# A helical minibinder for ribosomal protein uL23

The starting design was a 94-residue helical minibinder that lay with its third helix against the target, large ribosomal subunit protein uL23.

Target sequence: MKSIDPRHYDVIVAPVVTEKSTMASEHNKVVFKVQGGATKPQIKEAVEKLFDVKVKSVNTLVRKGKTKAFRGTFGTQSDVKRAVVTLEEGHRIDVTTGL

Starting design: SPEDERAARELVAEAKRILRAVERLEREPPSEEKLSELRALLRRVDAAAARAKAEFKRTRSERFKQRFWRLLMLLQFLSEQVAVLIAADEARQQ

Modelled complex:
């Protein structure tokens, strides 16, 4: 009966692997690429609903797009908004859930 | 639908194979053979991610939409992990 709000899928774009977010590091912080217009409350709600966890805090930053060579061609990357999501104690996001 | 069930099963199986390959290769020392395997694995995981995204957009089932979305998140995470491993090993080979 109760379904996921379709807008939550739009807020969370992709997970990000960083030095602090590797599988061998802290499991209570997760980094996501998020939609540029997403606010901290929207990100918190989307993560909580999509992953069934409790979020302690959200920190956002915007990474400016860069030109980079890829397979011998140049491409311009758009600006990317990232969110560092800190989970409440005892909660973790396991991206392998459902395997 | 039967189409959704088959696609989800196939993607789960592929994701499991990719995950095991990543775990194995992560533990191996740098080598040209490892880099070759990692580059092939990157293409494989990116293809699986593209399929998961297509299935997410295609399905009319909320249940399968959520499943394909989670598979897409996993495969994108694995793609970035493989890319990080390639970059790290390339730095050591230079």
């Amino acid at each position: 009966m109760k379904s996921i709000d379709p807008r939550h899928y739009d807020v969370i774009v992709a997970p990000v692997v960083t030095e602090k977010s590797t599988m061998a590091s802290e499991h209570n912080k997760v980094v996501f690429k998020v939609q540029g217009g997403a606010t901290k409350p929207q990100i918190k709600e989307a993560v909580e609903k999509l992953f069934d966890v409790k979020v302690k805090s959200v920190n956002t930053l915007v990474r400016k797009g860069k030109t980079k060579a890829f397979r011998g061609t140049f491409g311009t990357q758009s600006d990317v908004k990232r969110a560092v999501v800190t989970l409440e104690e005892g909660h973790r996001i396991d991206v392998t859930t459902g395997l | 639908s039967p189409e959704d069930e088959r696609a989800a099963r196939e993607l789960v199986a592929e994701a499991k194979r990719i995950l095991r390959a990543v775990e194995r290769l992560e533990r191996e020392p740098p080598s040209e053979e490892k880099l070759s395997e990692l580059r092939a694995l990157l293409r494989r995981v990116d293809a699986a991610a593209a399929r998961a995204k297509a299935e997410f957009k295609r399905t009319r089932s909320e249940r399968f939409k959520q499943r394909f979305w989670r598979l897409l998140m996993l495969l994108q995470f694995l793609s970035e992990q493989v890319a990080v491993l390639i970059a790290a090993d390339e730095a050591r080979q230079q």

Near the start of helix 3, W69 nestled among target Y9, I12, L50 and F51. Further along, F77 and E80 met target V17, while L74 rested against the target's C-terminal loop at V95, T96 and L99. Helix 1 reached target L99, and helix 2 reached target Y9. All structures and effects on binding described here were computed, and none was measured.

## F56->W + R70->L

The first mutant, F56->W + R70->L, was predicted to weaken binding greatly. F56 in helix 2 had leaned on target Y9, and R70 in helix 3 had hydrogen-bonded to the backbone of target L50. Leucine's side chain cannot form that bond and tryptophan needs more room, but the mutant could not be placed reliably, so neither explanation could be checked.

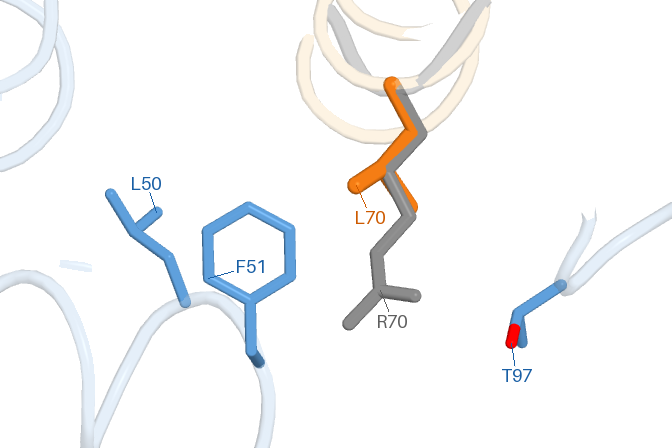
R70->L laid onto the baseline pose near target L50, F51 and T97, with the old side chain gray, the new one orange and target residues blue. Only one of the repeated predictions is pictured each time, with dashes for its possible hydrogen bonds; the discussion ignores those that don't recur across predictions.

## A15->L + L74->V + E80->D

Predicted affinity fell sharply with A15->L + L74->V + E80->D. A15 in helix 1, which had grazed target L99, became bulkier, while the side chains facing the target's C-terminal loop (L74) and target V17 (E80) became shorter. No dependable model of the complex emerged to show which change mattered.

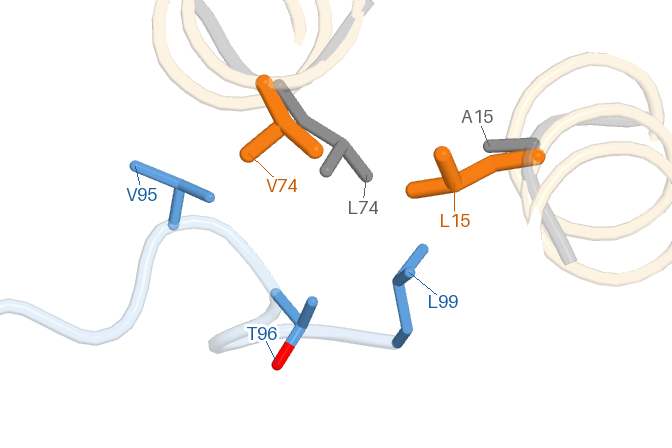
L74->V and A15->L laid onto the baseline pose beside target V95, T96 and L99.

## L19->V + Q81->N

L19->V + Q81->N was predicted to be harmful. Both replacements shortened residues at the margin of the interface: L19 in helix 1 had brushed target T96 and L99, and Q81 in helix 3 had just reached target V17. The mutant's placement was uncertain, and such light contacts did not explain the loss.

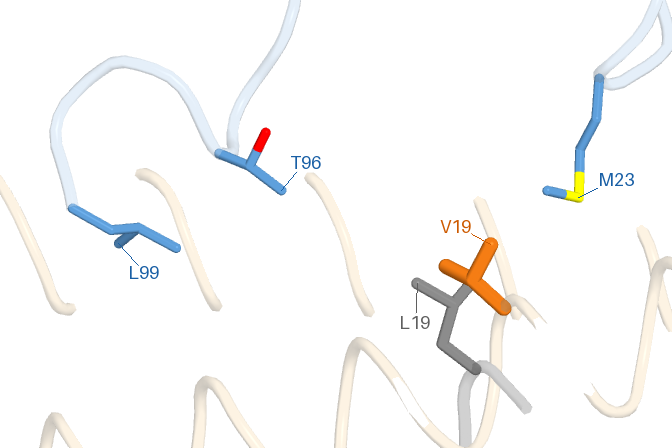
L19->V with target M23, T96 and L99.

## R63->E + E80->Q + V84->I

R63->E + E80->Q + V84->I was predicted to strengthen binding, and it replaced the starting design as the baseline. E80 had simply rested on target V17, whereas Q80 also hydrogen-bonded to the backbone of target P15 and V17. A glutamine amide can both donate and accept hydrogen bonds, which suits exposed backbone, while charged glutamate can only accept.

The larger I84 settled against target V17, which V84 had hardly reached. Position 63 had no lasting target contact before or after. The contacts therefore pointed to positions 80 and 84, although this mutant did not separate their contributions.

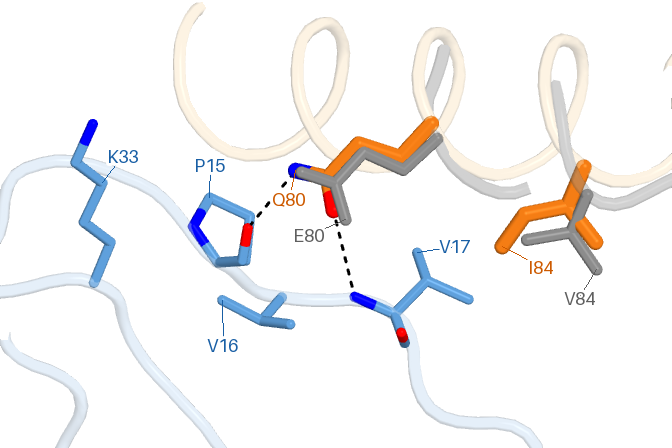
E80->Q and V84->I with target P15, V16, V17 and K33.

## L74->S

Predicted affinity rose with L74->S, which was carried forward. Leucine had made nonpolar contact with target V95, T96 and L99. Serine still touched target L99 and added a hydrogen bond to the backbone of target V95, while binder Q76 came against target P15. Despite its hydrophobic side chains, this loop apparently suited a small polar partner able to reach its backbone.

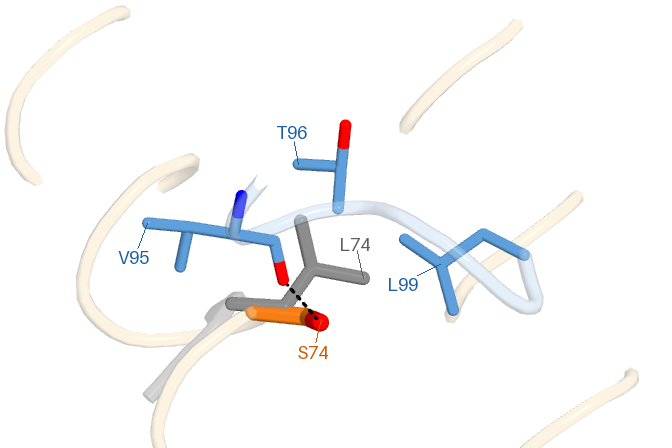
L74->S beside target V95, T96 and L99.

## K16->Y + R70->D

The predicted effect of K16->Y + R70->D was strongly negative. Y16 in helix 1 kept lysine's contact with target L99 and gained a hydrogen bond to its backbone. However, R70 had by now been lying against target F51, and D70 only skimmed target V95, T97 and G98. Binder A15 also lost target L99. Exchanging a long, positive side chain for a short, negative one plausibly outweighed the new contacts, though it was not tested alone.

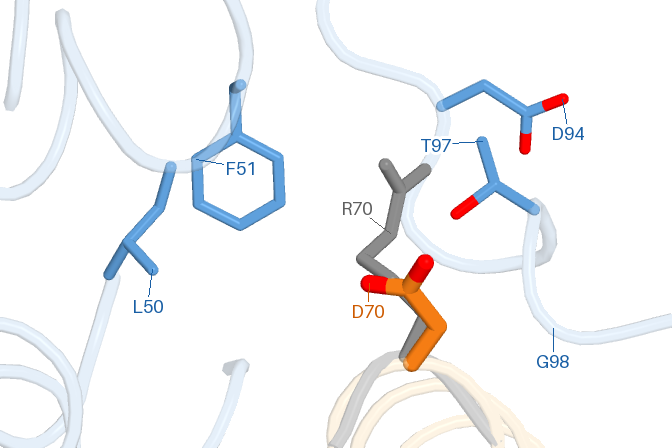
R70->D among target L50, F51, D94, T97 and G98.

## K16->E + E62->H

K16->E + E62->H was predicted to be harmless but no improvement, and was not kept. E16 retained only a trace of lysine's contact with target L99. Position 62, early in helix 3, traded a faint contact with target S3 for one with target Y9. Gains and losses elsewhere may have cancelled, and the tolerated charge reversal suggested that K16 was not essential.

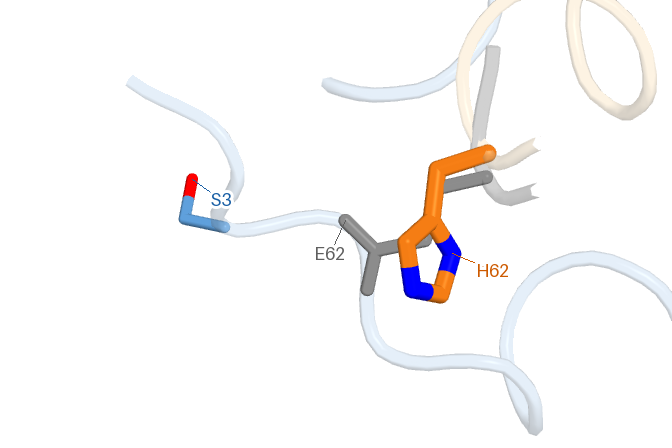
E62->H near target S3.

## Q80->H

On its own, Q80->H was predicted to be very harmful. Histidine still lay against target V17, but glutamine's hydrogen bonds to the backbone of target P15 and V17 disappeared. Histidine can also donate and accept, so its rigid ring probably held those groups in unsuitable places.

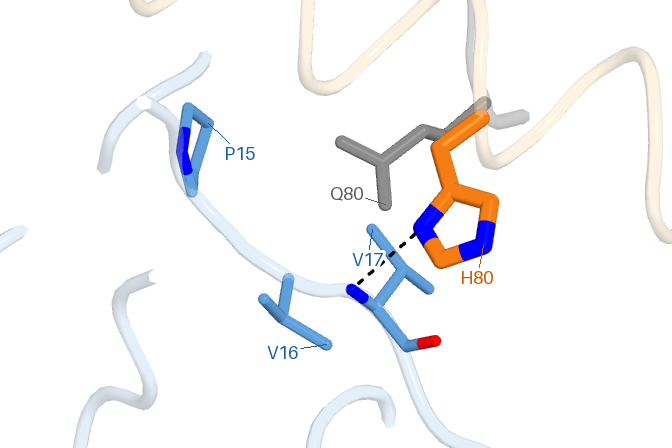
Q80->H beside target P15, V16 and V17.

## S74->N + Q80->E

S74->N + Q80->E was predicted to weaken binding. N74 stayed in touch with target L99, and E80 with target V17, but both positions lost their hydrogen bonds to the target backbone. Polarity alone seemed insufficient: asparagine may have been too large for serine's place, and glutamate lacked glutamine's donor.

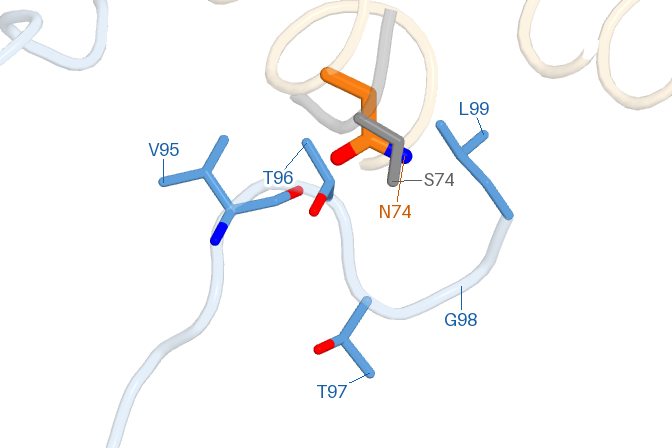
S74->N with target V95, T96, T97, G98 and L99.

## F56->L + K65->Q + R70->Y

With F56->L + K65->Q + R70->Y, predicted affinity fell steeply. F56 and helix 3 residue K65 had both pressed against target Y9, and R70 against target F51. Disturbing the partners of both aromatic residues may have undone this end of the interface, but the mutant's pose was too uncertain to tell.

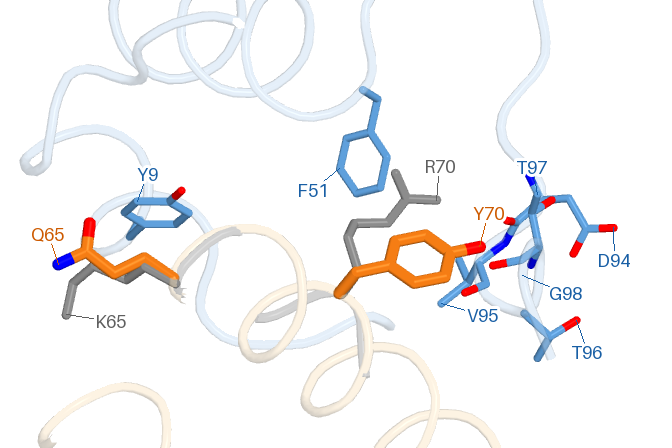
R70->Y and K65->Q laid onto the baseline pose near target Y9, F51 and D94 to G98.

## E62->N

Predicted affinity was essentially unchanged by E62->N, and the baseline stood. Like histidine before it, asparagine brushed target Y9 instead of target S3. Contact with target T96 passed from binder F77 to L78. Position 62 appeared too peripheral for its charge or shape to matter much.

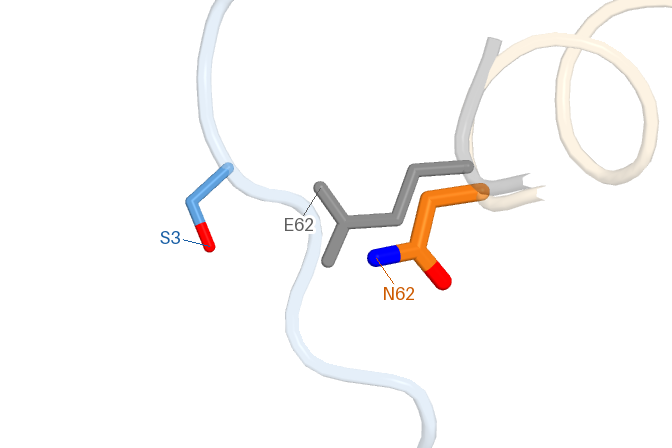
E62->N near target S3.

## S74->L + Q80->D

S74->L + Q80->D had a large negative predicted effect. Leucine again covered target V95, T96 and L99, and aspartate touched target V17, but neither kept the hydrogen bonds to the target backbone. Binder A15, Q76 and F77 lost contacts too. Extra nonpolar surface at position 74 evidently did not make up for these losses.

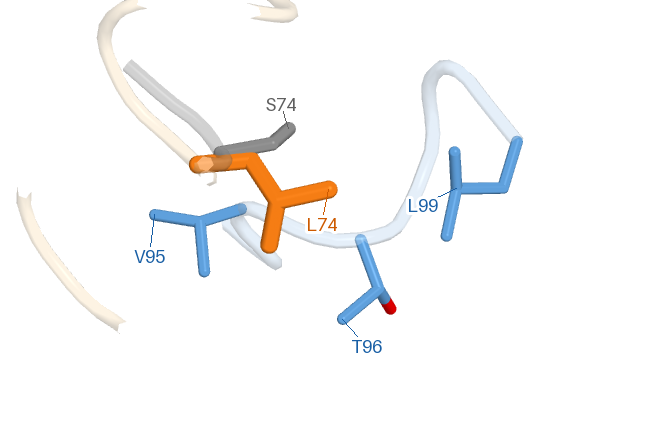
S74->L beside target V95, T96 and L99.

## S74->L + Q80->E + I84->V

S74->L + Q80->E + I84->V was predicted to weaken binding severely. It restored the starting sequence except for E63. The hydrogen bonds from positions 74 and 80 vanished, V84 scarcely reached target V17, and R70 returned from target F51 to the backbone of target L50. This supported the view that the earlier gains came from the reverted positions, since E63 alone could not sustain them.

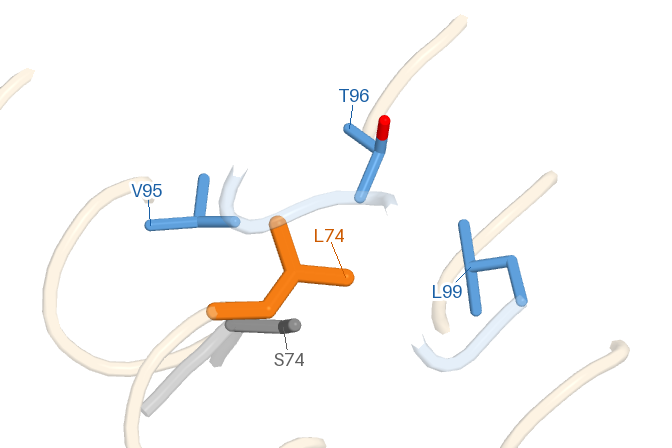
S74->L in this mutant, with target V95, T96 and L99.

## L19->I + Q66->F + R70->Y

L19->I + Q66->F + R70->Y was predicted to be highly harmful. In the baseline, Q66 in helix 3 touched target I4 and hydrogen-bonded to the backbone of target K2, R70 lay on target F51, and L19 grazed target L99. No trustworthy pose was found for the mutant. The new rings may have fitted poorly where flexible polar side chains had been, but the cause remained unresolved.

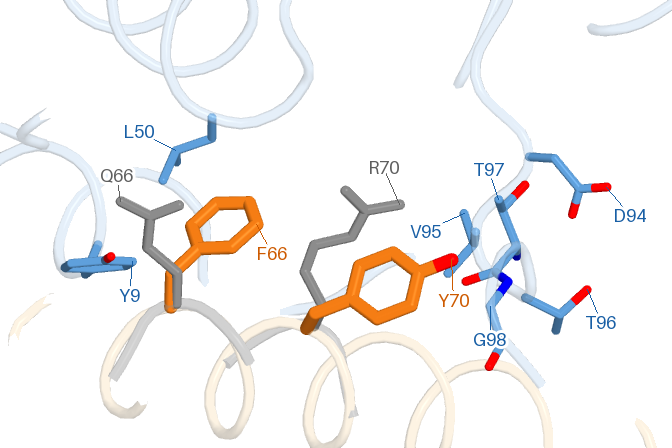
Q66->F and R70->Y laid onto the baseline pose near target Y9, L50 and D94 to G98.

## K16->R + F77->M

Predicted affinity rose greatly with K16->R + F77->M, which became the baseline. R16 rested on target L99 as lysine had. M77 in helix 3 kept phenylalanine's contacts with target P15, V17 and V95, and reached target D94 in place of T96. Elsewhere, binder V12 met target L99, the backbone of Q66 hydrogen-bonded to target Y9, and R70 bonded to the backbone of target T97.

Flexible methionine may have let the helix seat better between the two target segments than a rigid ring did. Neither replacement was tried alone, however, so the credit belonged to the pair.

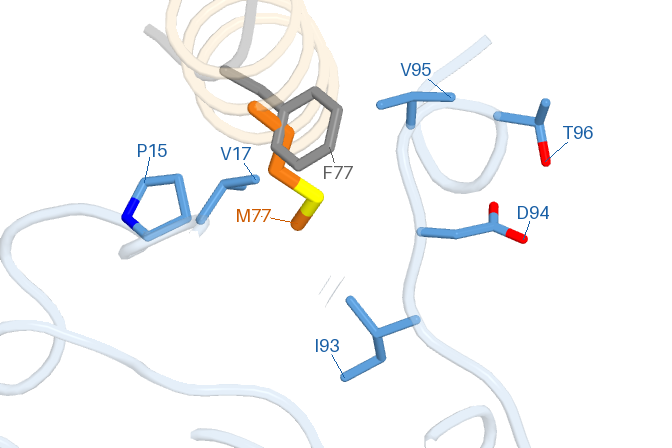
F77->M among target P15, V17 and I93 to T96.

## Q80->V

The predicted effect of Q80->V was markedly negative, a large loss against the baseline. Valine kept the contact with target V17, but its short, nonpolar side chain could not hydrogen-bond to the target backbone. Binder M77 also lost target V17, and I84 lost target T18, suggesting that glutamine had helped hold its neighbors in place.

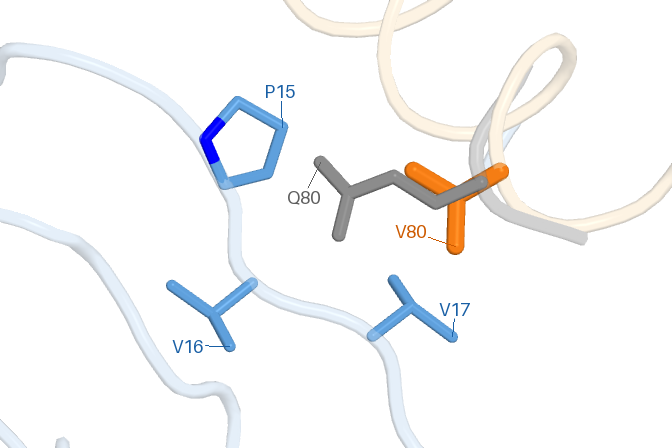
Q80->V beside target P15, V16 and V17.

## The final design and what uL23 wants from a binder

The best design carried K16->R + R63->E + L74->S + F77->M + E80->Q + V84->I. Its interface was modelled with confidence, and its predicted binding was far stronger than that of the starting design.

Final design: SPEDERAARELVAEARRILRAVERLEREPPSEEKLSELRALLRRVDAAAARAKAEFKRTRSEEFKQRFWRLLMSLQMLSQQVAILIAADEARQQ

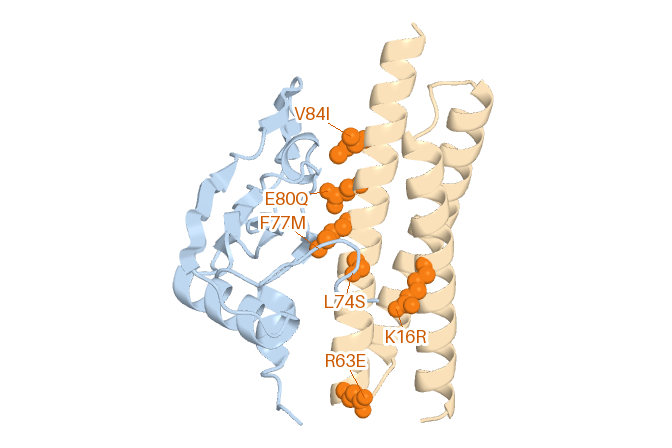
The whole final complex, with the target pale blue, the binder pale orange and side chains that differ from the start as orange spheres.

The predictions favored a helix that hydrogen-bonded to exposed target backbone while covering the hydrophobic side chains nearby. The clearest preferences were glutamine at binder position 80, facing target P15 and V17, and serine at 74, facing target V95. Flexible, nonpolar M77, long, basic R16 and branched I84 were also favored, though only in combinations. At the other end, F56, K65, Q66, W69 and R70 engaged the patch around target Y9 and F51. Aromatic W69 was central there, but was never varied.

The predictions argued against histidine, valine or an acid at position 80, and against larger residues at 74. They also favored keeping R70, since every mutant that replaced it fared far worse, although each carried other replacements. Position 62 tolerated both alternatives tried. Above all, a side chain that preserved packing but gave up a hydrogen bond to the target backbone was predicted to be a poor exchange.